The starting design is a helical minibinder of 64 residues that has no clearly defined position on its target, a DUF4065 domain-containing protein from Pedobacter. All structures and binding outcomes here come from computation, and none has been measured.

Target: MISYQFDKDKANAALLYISREISDADGMSDKYAALKILYFAEKKHLVEFGRLITNDRFAALKFGPVPSSSYDLLDYGASFTQIDNKKVIPNEEPNLKKLSKSDILCLDESIKENKELTFGELKKKSHDKAYHNAFDNGIQWLSIEDIAIQEGADPSLIGYIKEYYQAVNLSKCLTN

Starting binder: RLIMRFAKAARNPNLTVEELEEALKKLAEFFKEYYGDDDDSNVEDNPAYIQLKKLLEEAKEEKQ

Modelled complex:
Amino acid sequence: MISYQFDKDKANAALLYISREISDADGMSDKYAALKILYFAEKKHLVEFGRLITNDRFAALKFGPVPSSSYDLLDYGASFTQIDNKKVIPNEEPNLKKLSKSDILCLDESIKENKELTFGELKKKSHDKAYHNAFDNGIQWLSIEDIAIQEGADPSLIGYIKEYYQAVNLSKCLTN
Amino acid sequence: RLIMRFAKAARNPNLTVEELEEALKKLAEFFKEYYGDDDDSNVEDNPAYIQLKKLLEEAKEEKQ
Repeated sequence: MISYQFDKDKANAALLYISREISDADGMSDKYAALKILYFAEKKHLVEFGRLITNDRFAALKFGPVPSSSYDLLDYGASFTQIDNKKVIPNEEPNLKKLSKSDILCLDESIKENKELTFGELKKKSHDKAYHNAFDNGIQWLSIEDIAIQEGADPSLIGYIKEYYQAVNLSKCLTN
Repeated sequence: RLIMRFAKAARNPNLTVEELEEALKKLAEFFKEYYGDDDDSNVEDNPAYIQLKKLLEEAKEEKQ
């Protein structure tokens, strides 16, 4: 099992970046769309660059995978003004210093591919194999390994991802 | 795609000294291009970089 720690600052920057790009004429952003666009960007980054963007966990919920801690930021974070249960207004600029070039590249690709999709289209697209492997078996969290495999990772890349997060965890343990 | 190539190279014990040196150079360039100095910038802590350096040292010792 791959173990890692959520990066709140990167997630806040990524959510602000997405939300501002998908805002309607009134400056309102759909929470569901923002979370799915983030999920799709996370999958791209995992197999193209060997790590997640935010190090979130993805909950297997009825309407698809959800970046769980990022959702809390969207609902309760200071960077978002709540309009209703579906809409927020991003109330500040993203801190782009927290996002690498590769993070932004994957966010941009995901936004371009998905910003015009309806709720039903986003839901259908998000019901990928890794989602079914968790949801259909009553497992709370999508497997990062399953996500990487479905996105085209071979055994060498899987090994790299595991070693990357083992090294991150060891470094963190040594600094406690 | 590029990260997959580096992951494969780190697991290939048969690369020559020249191939290993080129892979290390390209991996460092990849980190600068895509990760920058603000995020994951220390390529020396990267597991593929560490393994490629190990293979390079071993390849140099075998060619002596």

Each trial mutates the best design so far and is compared with it. Only improvements are carried forward.

Briefly: Ala7→Tyr and binding?

Prediction: Impairs it. A large aromatic ring replaces a methyl group in the binder's first helix. Neither version docks convincingly, so no contact explains the decline.

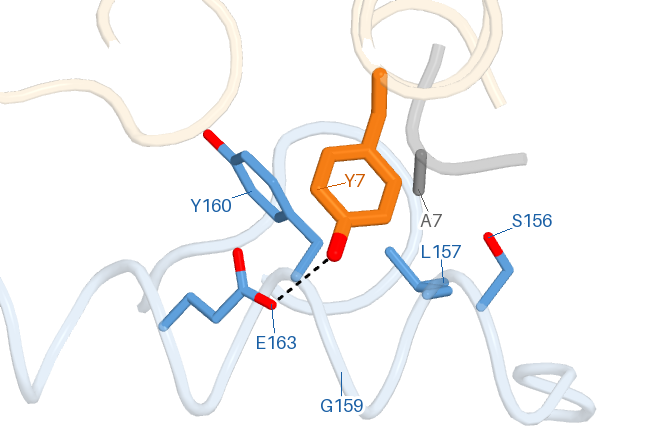
Ala7→Tyr near target Ser156, Leu157 and Tyr160, with the old side chain gray, the new one orange and target residues blue. Dashes in these pictures mark polar contacts in a single prediction; only those that persist from model to model count as bonds in the text.

Would Ile3→Met be a step backward for this binder?

Prediction: No, a step forward, and it is kept. The binder now takes a defined position, with Met3 in its first helix nestled against target Phe49, Leu157 and Tyr160. A flexible, unbranched side chain probably fits this hydrophobic patch better than isoleucine.

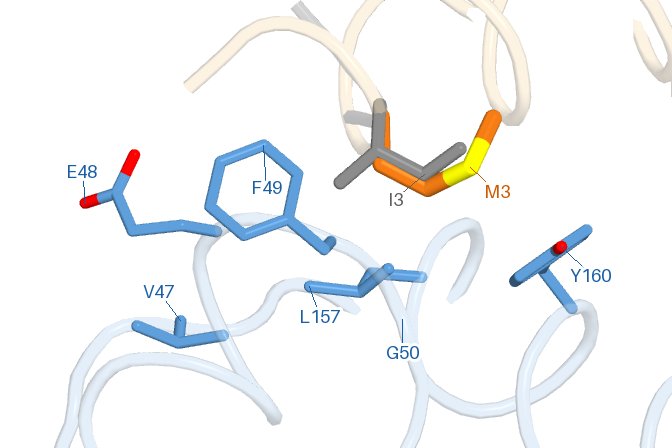
Ile3→Met with target Phe49, Leu157 and Tyr160.

Should I expect Arg11→Trp with Asp38→Pro to leave binding intact, or change it?

Prediction: Change it, for the worse, leaving the docking uncertain. In the first helix, Arg11 had a salt bridge to target Glu163 and a hydrogen bond to the backbone of target Ser156, while the loop residue Asp38 only grazed target Lys97. Losing the arginine is the likelier cause, though the mutations are not separated.

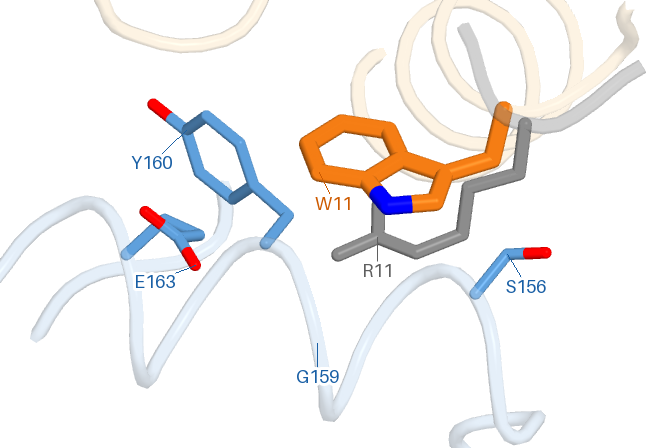
Arg11→Trp with target Ser156, Gly159 and Glu163.

Explain what Met3→Val does to binding.

Prediction: It greatly impairs binding, and no reliable placement remains. Valine is short and, like isoleucine, branches next to the backbone, so it probably cannot fill the space among target Phe49, Leu157 and Tyr160.

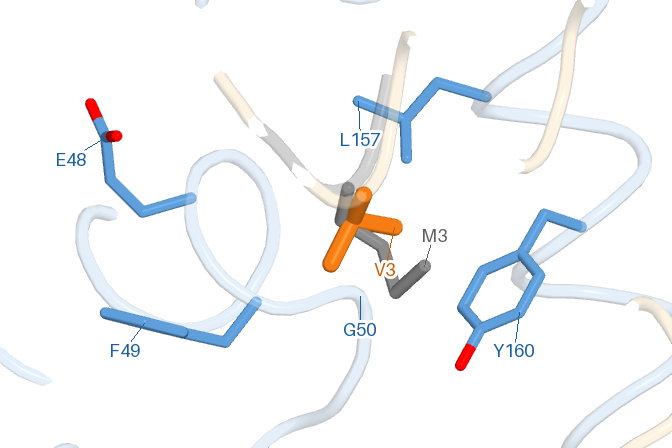
Met3→Val with target Phe49, Leu157 and Tyr160.

If Pro47→His went into the binder, would the complex be more or less stable?

Prediction: Much less stable, with no settled arrangement. Pro47, in the third helix, rested on target Tyr160, Glu163 and Tyr164. Its compact ring may suit those tyrosines better than a larger, polar histidine.

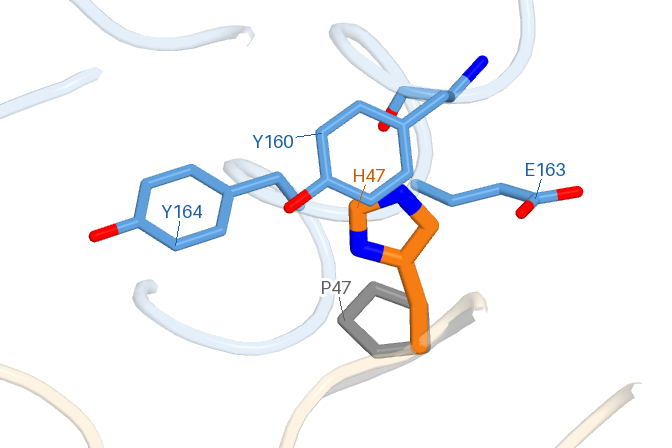
Pro47→His laid onto the earlier pose, with target Tyr160, Glu163 and Tyr164.

True or false: Lys8→Glu would cost the binder some of its binding.

Prediction: True, much is lost, along with any clear docking. Lys8, in the first helix, formed a salt bridge with target Asp154. Glutamate presumably turns that attraction into repulsion.

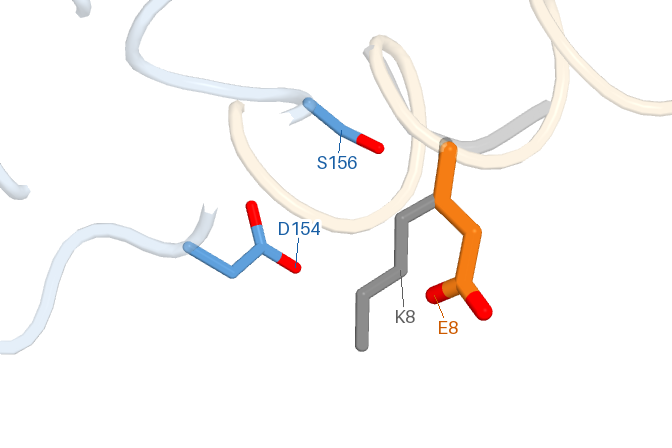
Lys8→Glu with target Asp154 and Ser156.

Briefly: Glu33→Asp and binding?

Prediction: Essentially no effect, so Glu33 stays. Either acid in the second helix merely brushes target Lys101. Elsewhere, binder Arg1 loses contact with target Val47 and Glu151, at no evident cost.

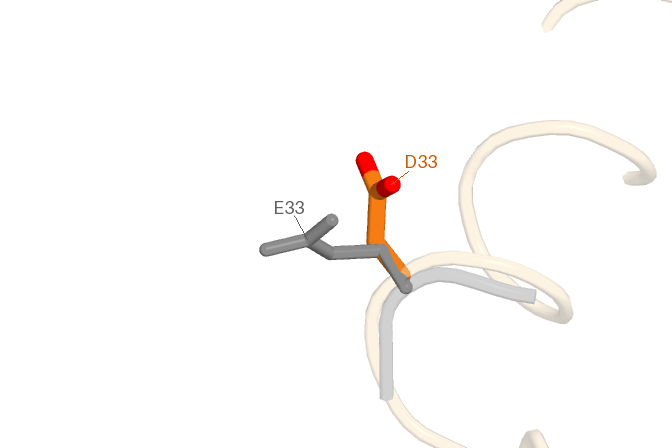
Glu33→Asp, with no target residue close enough to draw.

Would Met3→Arg be a step backward for this binder?

Prediction: Yes, binding worsens sharply and the binder's position becomes doubtful. Arginine has length, but its charged tip is probably unwelcome among target Phe49, Leu157 and Tyr160, where methionine sat.

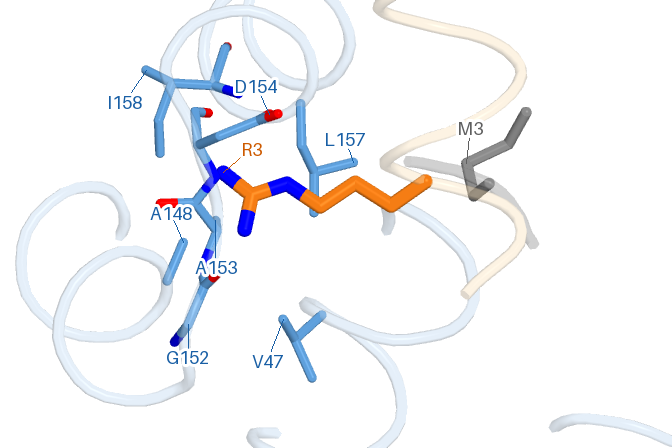
Met3→Arg laid onto the earlier pose, with target Val47, Asp154 and Leu157.

Should I expect Lys8→Gln to leave binding intact, or change it?

Prediction: Change it, for the better, so Gln8 is carried forward. The salt bridge to target Asp154 becomes a hydrogen bond, and glutamine also lies against target Ser156. A close-fitting hydrogen-bond donor seems to matter more here than positive charge.

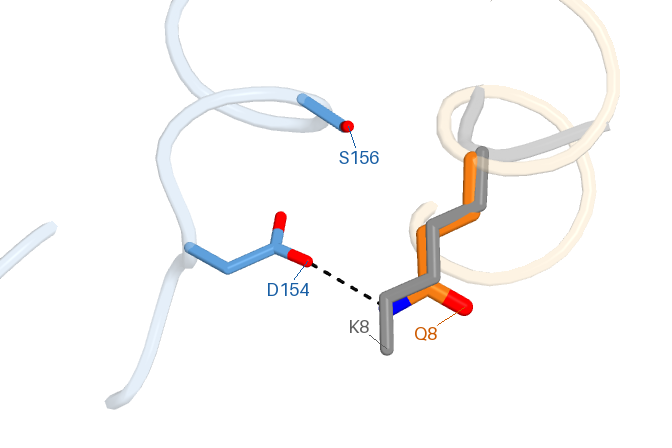
Lys8→Gln with target Asp154 and Ser156.

Explain what Met3→Lys does to binding.

Prediction: It severely impairs binding, leaving no dependable fit. Met3 touched target Phe49, Gly50, Leu157 and Tyr160 and made a backbone hydrogen bond with target Glu48. Lysine is also long and unbranched, which points to its charge as the problem.

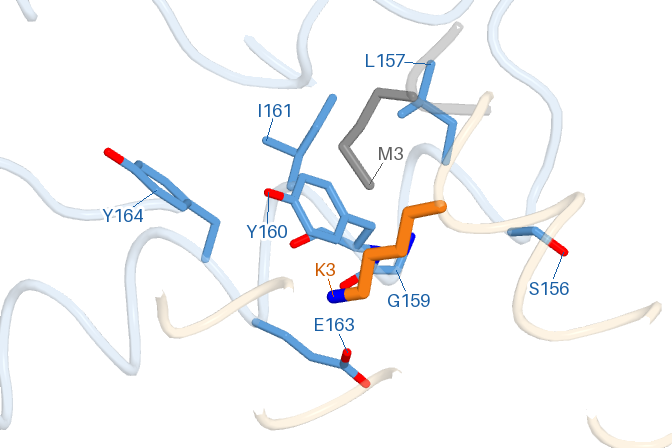
Met3→Lys laid onto the earlier pose, with target Leu157, Tyr160 and Glu163.

If Leu2→Ile went into the binder, would the complex be more or less stable?

Prediction: About equally stable, and Leu2 remains. This loop residue skims target Glu48 and Phe49, and isoleucine skims only Glu48. So light a contact apparently tolerates the change of shape.

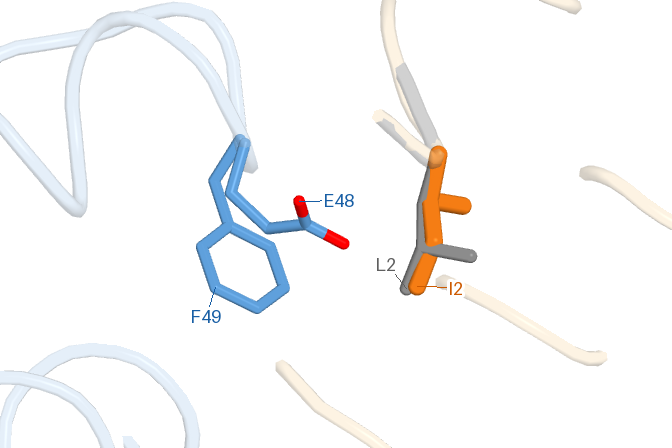
Leu2→Ile with target Glu48 and Phe49.

True or false: Gln8→Phe with Asp40→Tyr would cost the binder some of its binding.

Prediction: True, a great deal, and the docking becomes unclear. Phenylalanine cannot supply Gln8's hydrogen bond to target Asp154, and tyrosine cannot keep the salt bridge between the loop's Asp40 and target Arg51. Either loss, or the added bulk, could be responsible.

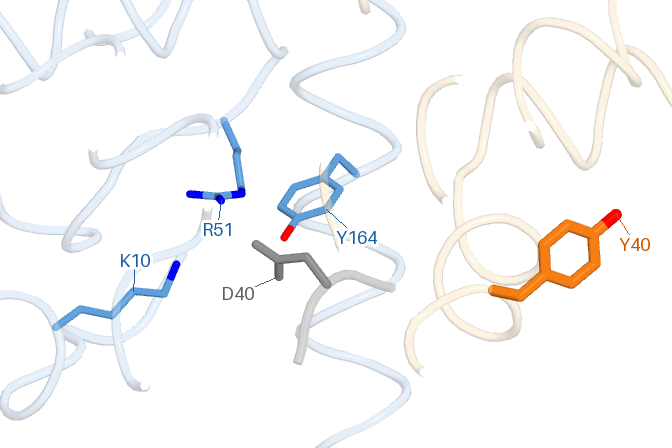
Asp40→Tyr laid onto the earlier pose, with target Lys10, Arg51 and Tyr164.

Briefly: Pro47→Tyr and binding?

Prediction: Impairs it badly, and the binder no longer seats clearly. As with histidine, a bigger ring may crowd target Tyr160, Glu163 and Tyr164. Proline's rigid backbone may also help shape the third helix.

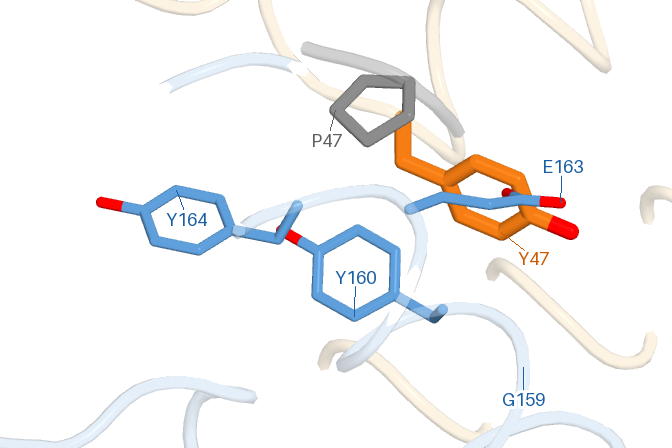
Pro47→Tyr laid onto the earlier pose, with target Tyr160, Glu163 and Tyr164.

Would Tyr35→Phe be a step backward for this binder?

Prediction: No, a large step forward, and it is kept. Tyr35, in the second helix, hydrogen-bonded to the backbone of target Phe49. Phenylalanine instead presses against target Phe49 and Ser102, while binder Tyr34 loses its packing on Ser102. Removing the hydroxyl probably lets the ring settle more snugly, outweighing the lost bond.

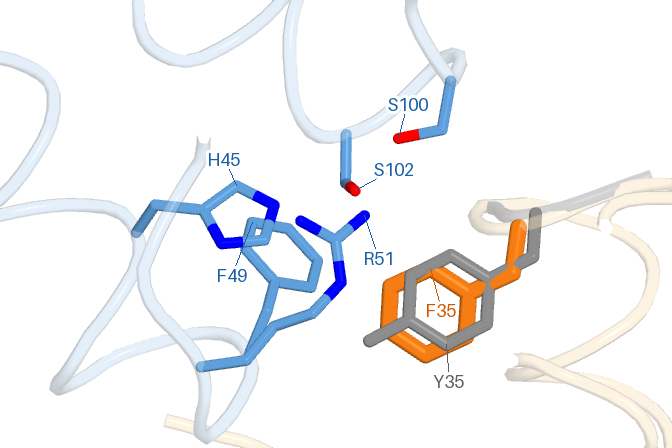
Tyr35→Phe with target Phe49, Arg51 and Ser102.

Should I expect Arg5→Pro with Asn46→Asp to leave binding intact, or change it?

Prediction: Change it, for the better, and both are kept. In the binder's loop, Asp46 retains asparagine's hydrogen bond and packing with target Tyr160 and adds a salt bridge to target Arg51. Position 5, in the first helix, has no lasting target contact before or after. Nearby, however, binder Leu2 and Met3 gain backbone hydrogen bonds with target Glu48, Leu2 settles on target Phe49, and binder Met4 leaves target Ala153. The new charge pair or a reshaped chain could account for the gain, so neither mutation gets sole credit.

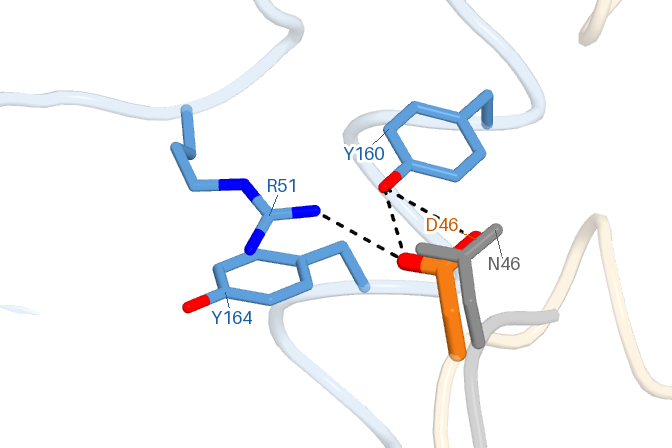
Asn46→Asp with target Arg51, Tyr160 and Tyr164.

Explain what Asp45→Lys does to binding.

Prediction: It leaves binding about unchanged, and Asp45 stays. Neither side chain at this loop position consistently touches the target, which may be why reversing the charge matters so little.

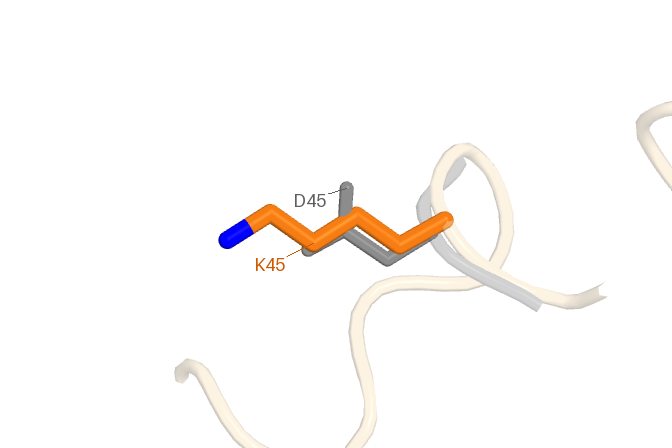
Asp45→Lys, with no target residue close enough to draw.

If Leu2→Met went into the binder, would the complex be more or less stable?

Prediction: Far less stable, without a trustworthy placement. Leu2 now lies on target Phe49 and hydrogen-bonds through its backbone to target Glu48. Methionine could in principle do both, so the contacts do not explain the drop. Isoleucine was tolerated, but when this position was less engaged.

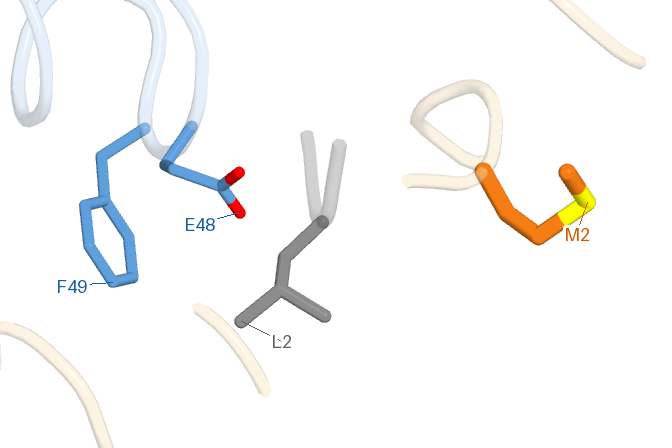
Leu2→Met laid onto the earlier pose, with target Glu48 and Phe49.

True or false: Arg1→Gly with Leu24→Ile would cost the binder some of its binding.

Prediction: True, the loss is large and the docking uncertain. At the chain's tip, Arg1 lay against target Val47 and hydrogen-bonded with target Glu48 and the backbone of target Glu151. Leu24, in the second helix, had no regular target contact. Glycine may loosen the tip, or isoleucine may disturb the fold, and this trial cannot tell which.

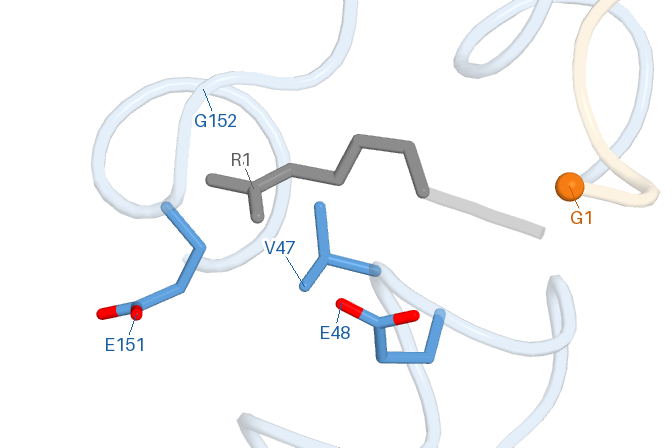
Arg1→Gly with target Val47, Glu48 and Glu151.

The best design overall carries Ile3→Met, Arg5→Pro, Lys8→Gln, Tyr35→Phe and Asn46→Asp. It has a well-defined modelled interface and is predicted to bind far better than the start.

Final binder: RLMMPFAQAARNPNLTVEELEEALKKLAEFFKEYFGDDDDSNVEDDPAYIQLKKLLEEAKEEKQ

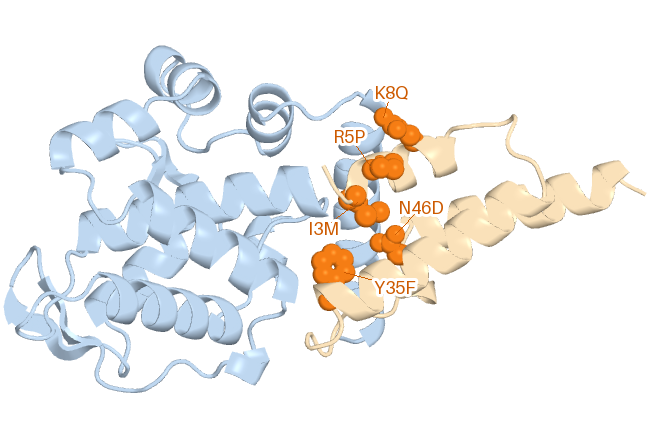
The final complex, with the target pale blue, the binder pale orange and side chains that differ from the start as orange spheres.

What does this target want from a binder?

The predictions favor nonpolar cover for target Phe49, Leu157 and Tyr160. Binder position 3 does best with long, flexible, uncharged methionine, and position 35 with phenylalanine over tyrosine. Binder Phe30 and Tyr34 also contact target Phe49, while compact Pro47 rests on target Tyr160 and Tyr164.

Around this core, the predictions favor matched polar partners: binder Gln8 for target Asp154, Arg11 for target Glu163, and Asp46 for target Arg51, though the last two are never tested alone. Binder Arg1, Leu2 and Met3 hold target Glu48 through their backbones.

The predictions argue against branched or positively charged residues at binder position 3, an acid at 8, large rings at 47 and methionine at 2. Positions 33 and 45 tolerate the swaps tried but gain nothing from them.